# A minibinder against a Rab-like protein from Hexamita inflata

The target is a Rab-like protein from Hexamita inflata, or possibly one domain of it. Its binding site combines a phenylalanine-rich helix, neighbouring strands, and loops bearing both hydrophobic and acidic side chains.

Target sequence: MKQIKCVLYGSQQTGKTYVLRQICNIPHTPYEPTIGVDIGHTVLNGTKINLFECGCSGFKFLEFFTQQYLKNVQFALVLFSLNYQQYFQGTKRYLESIQSKIDEGEIVKIILVGVKTENKEIEVQNDEITQLAEFYNAGYTEIGFEDHEGIREFAQRICKIEQ

The starting design is a helical minibinder of 82 residues: SARRRFLKSLSRELKIEFKRIAKEEAEDDEQLDEATRLLRAAARLFLKIARHSDESEFNEEVFRRFIAIVREEIRAFLRKNQ

Backbone model:
Amino acid sequence: MKQIKCVLYGSQQTGKTYVLRQICNIPHTPYEPTIGVDIGHTVLNGTKINLFECGCSGFKFLEFFTQQYLKNVQFALVLFSLNYQQYFQGTKRYLESIQSKIDEGEIVKIILVGVKTENKEIEVQNDEITQLAEFYNAGYTEIGFEDHEGIREFAQRICKIEQ
Amino acid sequence: SARRRFLKSLSRELKIEFKRIAKEEAEDDEQLDEATRLLRAAARLFLKIARHSDESEFNEEVFRRFIAIVREEIRAFLRKNQ
Repeated sequence: MKQIKCVLYGSQQTGKTYVLRQICNIPHTPYEPTIGVDIGHTVLNGTKINLFECGCSGFKFLEFFTQQYLKNVQFALVLFSLNYQQYFQGTKRYLESIQSKIDEGEIVKIILVGVKTENKEIEVQNDEITQLAEFYNAGYTEIGFEDHEGIREFAQRICKIEQ
Repeated sequence: SARRRFLKSLSRELKIEFKRIAKEEAEDDEQLDEATRLLRAAARLFLKIARHSDESEFNEEVFRRFIAIVREEIRAFLRKNQ
């Protein structure tokens, strides 16, 4: 079976865990210990998609796991909130680190994922997103937090890109 | 089934190694409790990732490097909190 490895990046407020669990059909889990990382998989169109949620740093063994997992990564999925400019600006720090890994051949491509995290006006303008995507040669897509069909459709697009 | 047996063997070995690390590095019961909680979390994460990875990514060599890193980090963590 063909496998695709993806790593989700983004601040706590972007819904990384929610998106991972929706794509992987993982039920709500009980309280986890102080380490906030997760991994799951789903199978779509005969392809296994492995998803790793990058957690916050602070422990060297978390960095070790991240480095071990980041070998042969197809997509860095970089989530940011469309509703809060500050979280979009925070995303830029991830992109510099990810680009370094692309230059080293550890990650193939970035996909920027704009998430409508609340039912409010968006603060992040399309021009800003387009400029960032062009600078990093990244794909771009949008999803809604309550848009379960859109999240599933996003997972299907990942499979098609790898084809 | 060979993969399931390997994962069960890893789980046993993790428990043995982590108990040893906690006893060797902790100087009192408070430190032992702190180390045990952190090591339990680290073990759960390792096993979860191992279940989602194949043998080429997570094998005996990776396990041994993980144990060494965790020992160093527990030692540093306990000394920092004194």

Every structure and binding outcome here is computed, and none has been measured. Each trial makes one substitution in the working design, meaning the best design so far.

## Helix 3 and the basic side chains of helix 2

Trial 1 makes Glu73→Phe in the binder's helix 3, and the predicted interaction loses strength against the starting design. Glu73 rests against target Phe59, Lys60 and Phe61 and hydrogen-bonds to the backbone of the latter two, where a target helix begins. Such sites often expose NH groups that suit a carboxylate. Phenylalanine cannot replace those bonds, which may explain why the variant has no reliably modelled position on the target.

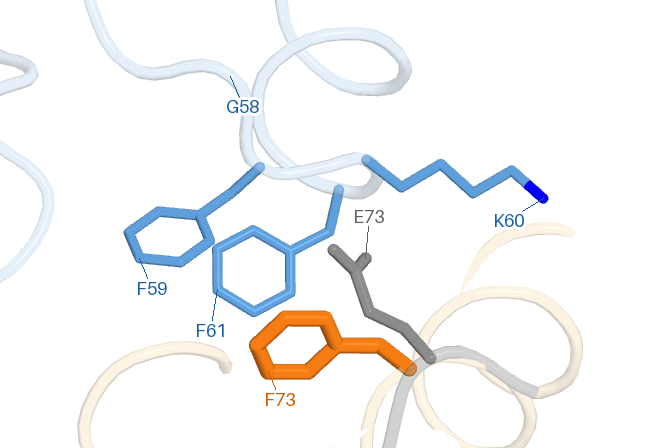
Glu73→Phe beside target Phe59, Lys60 and Phe61, with the old side chain gray, the new one orange and target residues blue. The close-ups each come from a single predicted structure, whose polar contacts are dashed; the description keeps to bonds found in a majority of the models.

In trial 2, Glu73→Met decreases the binder's predicted affinity. Methionine is flexible and closer to glutamate in size, yet the binding arrangement is again uncertain. This points to the missing polar group more than to the bulk of a ring, and Glu73 stays.

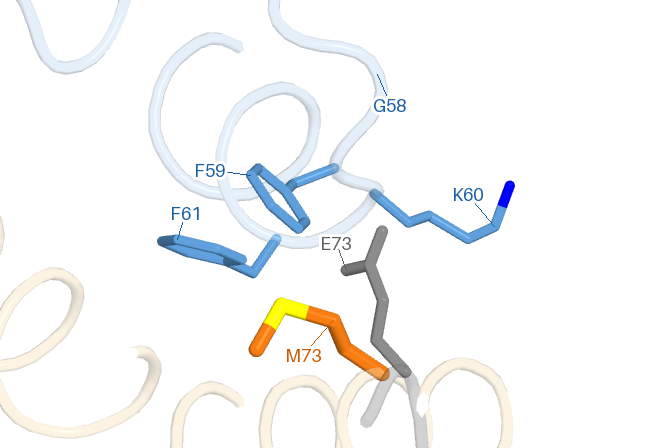
Glu73→Met with target residues Gly58 through Phe61.

Trial 3 introduces Lys48→Phe in helix 2, and the modelled interaction is essentially unaffected. The binder gives up a salt bridge to target Asp38, while the ring keeps contact with target Ile39 and reaches Gly40 and Tyr69. Other contacts shift too: binder His52 gains a hydrogen bond to target Asn50, and binder Glu57 loses its salt bridge to target Lys5. The gains and losses plausibly cancel, and the lysine is retained.

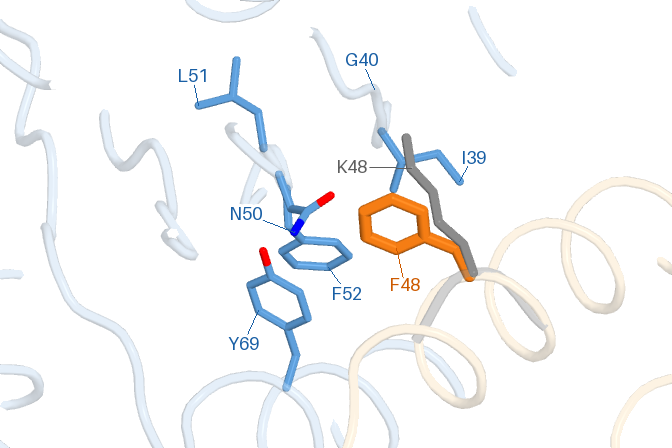
Lys48→Phe near target Ile39, Gly40 and Tyr69, with the old binder superimposed on the new pose.

For trial 4, Glu73→Tyr, the computed verdict is weaker binding. The complex cannot be placed with confidence, so there are no new contacts to interpret. Tyrosine can hydrogen-bond, but a neutral hydroxyl on a large ring is probably a poor stand-in for a carboxylate at the target backbone.

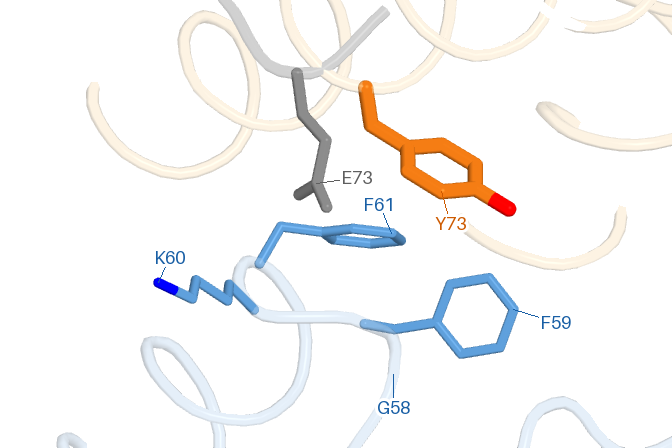
Glu73→Tyr beside target Gly58, Phe59, Lys60 and Phe61.

The Arg44→Asp variant of trial 5 roughly keeps the predicted binding strength of the working design. This helix 2 arginine only grazes target Pro33, and aspartate makes no consistent contact. The position appears to contribute little in this design, even with its charge reversed, and the substitution is not adopted.

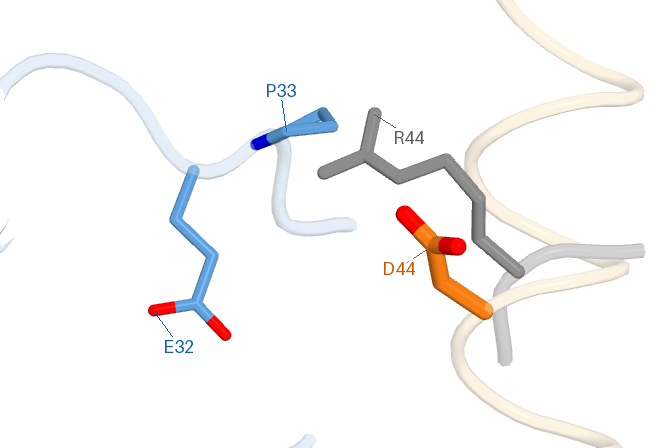
Arg44→Asp with target Glu32 and Pro33.

In trial 6, Glu73→Asp increases the binder's predicted affinity. Aspartate preserves the packing against target Phe59, Lys60 and Phe61, along with the backbone hydrogen bonds. Binder Phe77 now meets target Phe59 and binder Ile49 meets target Ile39, although the salt bridge from binder Glu57 to target Lys5 disappears. The same carboxylate on a shorter side chain may let the surfaces settle closer together. Asp73 enters the working design.

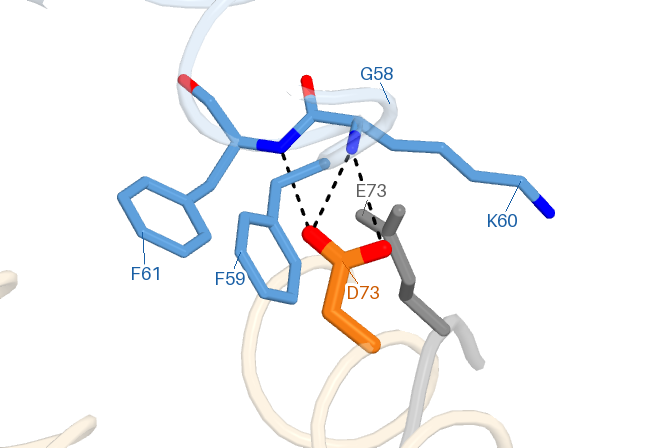
Glu73→Asp alongside target residues Gly58 through Phe61.

## Helix 2 and the loop that follows it

Trial 7 makes Leu45→Gln, and the predicted interaction suffers. Leu45, in helix 2, lies against target Val37 and Phe65. Glutamine still touches Val37, hydrogen-bonds to its backbone and reaches target Leu62, but leaves Phe65. The new bond probably fails to repay the cost of placing a polar amide among hydrophobic side chains, and leucine stays.

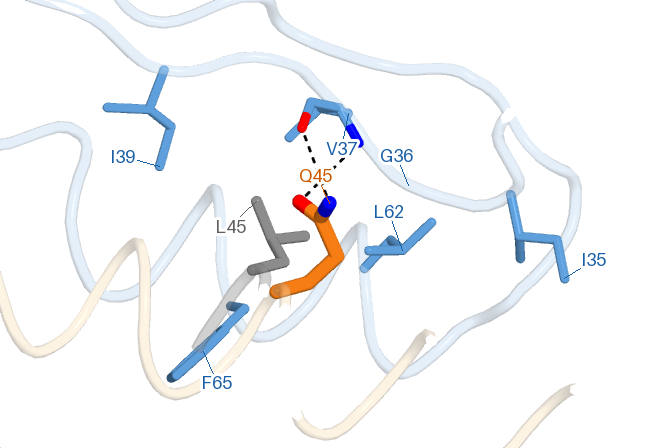
Leu45→Gln among target Val37, Leu62 and Phe65.

For trial 8, Ser53→Leu in the loop after helix 2, the computed verdict is improved binding. Serine has no lasting contact with the target, and leucine merely brushes target Gln68. Extra hydrophobic surface at the rim may help, but so light a contact does not explain the gain. Leu53 is carried forward with Asp73.

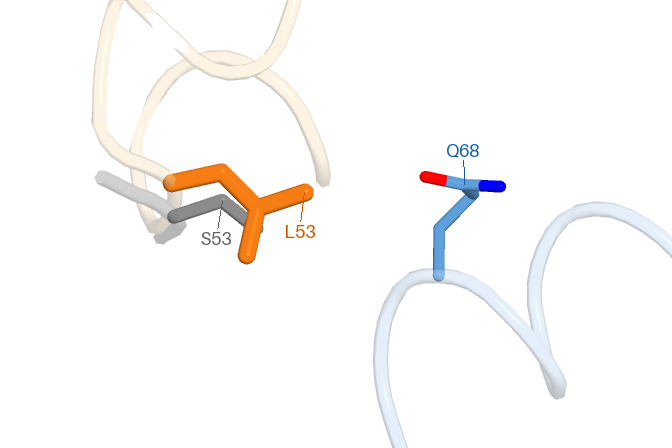
Ser53→Leu with target Gln68.

Trial 9 applies Leu45→Gln with Leu53 now present, and the modelled interaction loses strength against the working design. Glutamine again gives up target Phe65, bonding to the backbone of Val37 and touching Gly36 and Leu62. Binder Arg37, Leu38 and Ala41 also lose contacts at target Glu32 and Thr34. The same outcome in both backgrounds suggests a preference for a hydrophobic side chain here.

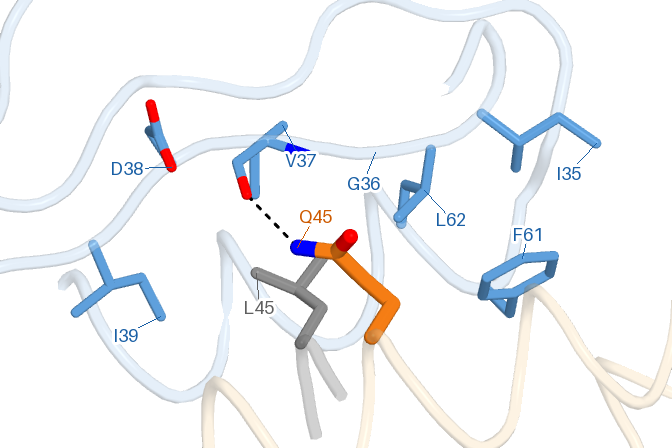
Leu45→Gln near target Gly36, Val37 and Leu62.

In trial 10, His52→Ala at the end of helix 2 greatly increases predicted affinity. Histidine leans on target His41 and Asn50, whereas alanine keeps the Asn50 contact and hydrogen-bonds to it through its own backbone. A smaller side chain may allow the helix end to approach the target strand. Binder Arg37 also gains packing against target Glu32.

There are apparent costs: binder Leu45 leaves target Val37, and binder Arg3 and Lys48 approach like charges at target Lys48 and Arg21, respectively. Ala52 nevertheless joins Leu53 and Asp73 in the working design.

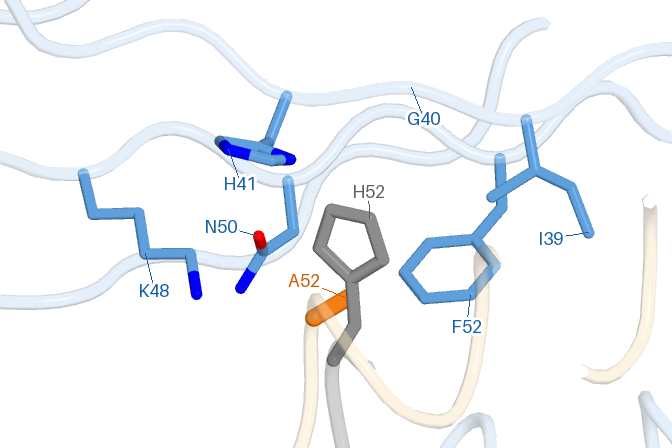
His52→Ala beside target His41, Lys48 and Asn50.

## The target's aromatic patch and its surroundings

Trial 11 makes Asp73→Met, and the predicted interaction suffers severely. Methionine has no carboxylate to offer the backbone of target Lys60 and Phe61, and no dependable binding arrangement emerges. As with the earlier uncharged replacements, the likely cause is the loss of a polar anchor.

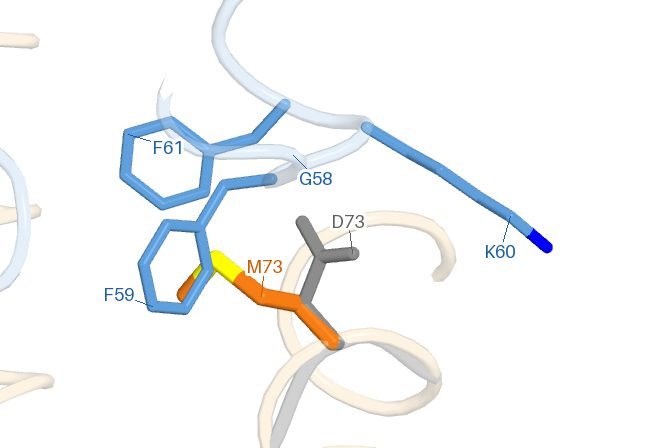
Asp73→Met near target Gly58 through Phe61, with the variant superimposed on the earlier design's pose.

For trial 12, Arg44→Ser, the computed verdict is much weaker binding. In the working design Arg44 now rests on target Pro30, while serine finds no steady partner. Binder Arg37 and Leu38 lose packing against target Glu32, and Leu38 moves from target Thr34 to Phe59. Aspartate is tolerated at position 44 in trial 5, so the arginine may matter only once helix 2 engages this target loop. Both the replacement and the background differ, however, which leaves that reading uncertain.

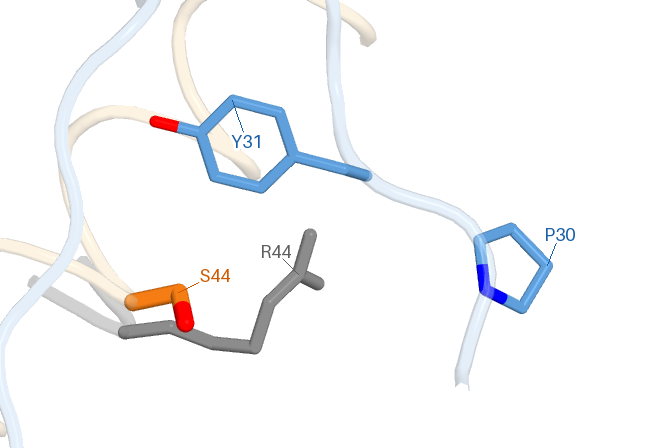
Arg44→Ser with target Pro30 and Tyr31.

The Ala52→Gly variant of trial 13 loses a great deal of predicted binding strength. The backbone hydrogen bond and packing at target Asn50 give way to glancing contacts with target Gln3, His41, Lys48 and Asn50. Farther away, binder Arg37 loses its salt bridge to target Glu32. Glycine lacks alanine's methyl group and tends to loosen helices, so the position probably needs a residue that is small but still holds the helix in shape.

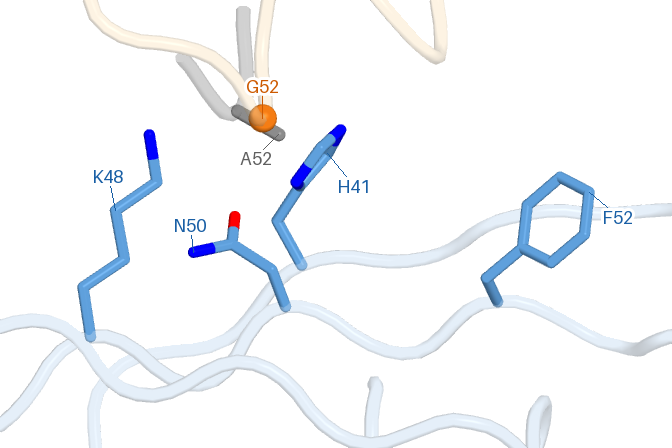
Ala52→Gly near target His41, Lys48, Asn50 and Phe52.

In trial 14, Leu38→Phe in helix 2 sharply decreases predicted affinity. Leucine contacts target Glu32 and Thr34, whereas the ring lies against target Phe59 and Phe61. Binder Glu72 gains a salt bridge to target Lys60, but binder Arg37, Arg44 and Leu45 lose packing against target Glu32, Pro30 and Asp38, respectively. The larger side chain seems to gain aromatic partners at the expense of the helix's fit along the target loop.

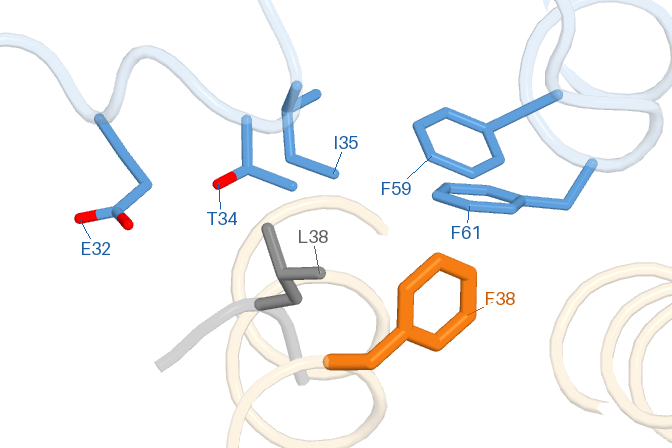
Leu38→Phe among target Glu32, Thr34, Phe59 and Phe61.

Trial 15 makes Phe66→Val in helix 3, and the modelled interaction suffers heavily. Phe66 spans target Phe61, Phe64 and Phe65, while valine no longer reaches Phe61. Some packing appears elsewhere, but binder Arg37 loses its hold on target Glu32. Valine probably underfills the aromatic patch, and its branching near the backbone is also less suited to a helix.

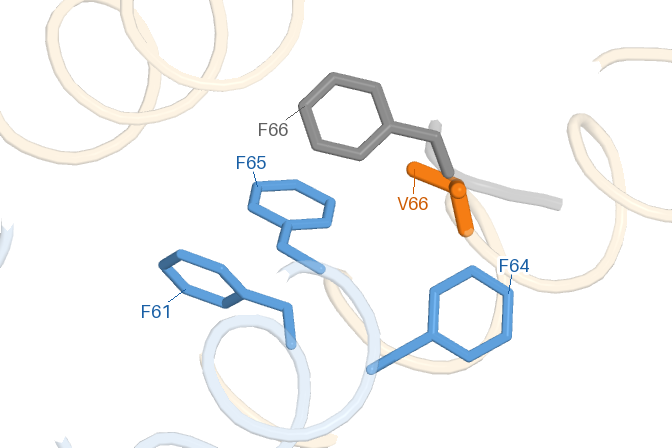
Phe66→Val with target Phe61, Phe64 and Phe65.

## The whole interface

None of the substitutions after trial 10 is kept. The best design carries His52→Ala, Ser53→Leu and Glu73→Asp. Its interface is modelled with confidence, and it is predicted to bind far better than the starting design.

Final sequence: SARRRFLKSLSRELKIEFKRIAKEEAEDDEQLDEATRLLRAAARLFLKIARALDESEFNEEVFRRFIAIVREDIRAFLRKNQ

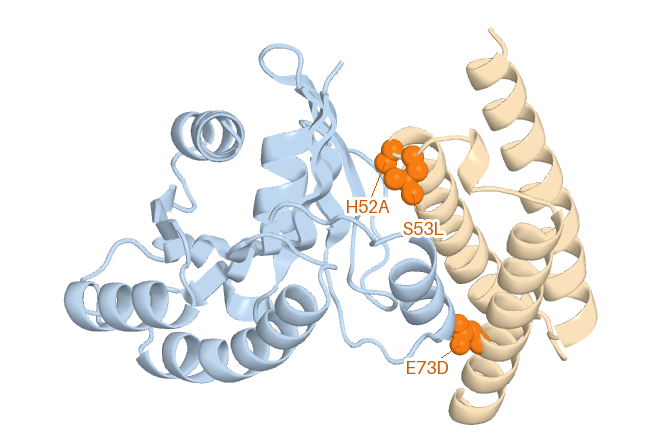
The final complex, with the target pale blue, the binder pale orange and the side chains that differ from the start as orange spheres.

On binder helix 3, the predictions favor a carboxylate at position 73, preferably aspartate, facing the backbone of target Lys60 and Phe61. They also favor a large aromatic side chain at position 66 to span the target's phenylalanines.

Along helix 2, they favor a hydrophobic Leu45 against target Phe65 and a small, helix-forming Ala52 beside target Asn50, followed by Leu53, which lies against target Tyr69 in the final model. Binder Leu38 and Arg44 are best retained along the target loop from Pro30 to Thr34. Binder position 48 appears more permissive, accepting lysine or phenylalanine in the starting design.

The predictions argue against uncharged replacements at binder position 73, valine at 66, a polar amide at 45, histidine or glycine at 52, a bulky ring at 38 and, in the final arrangement, serine at 44.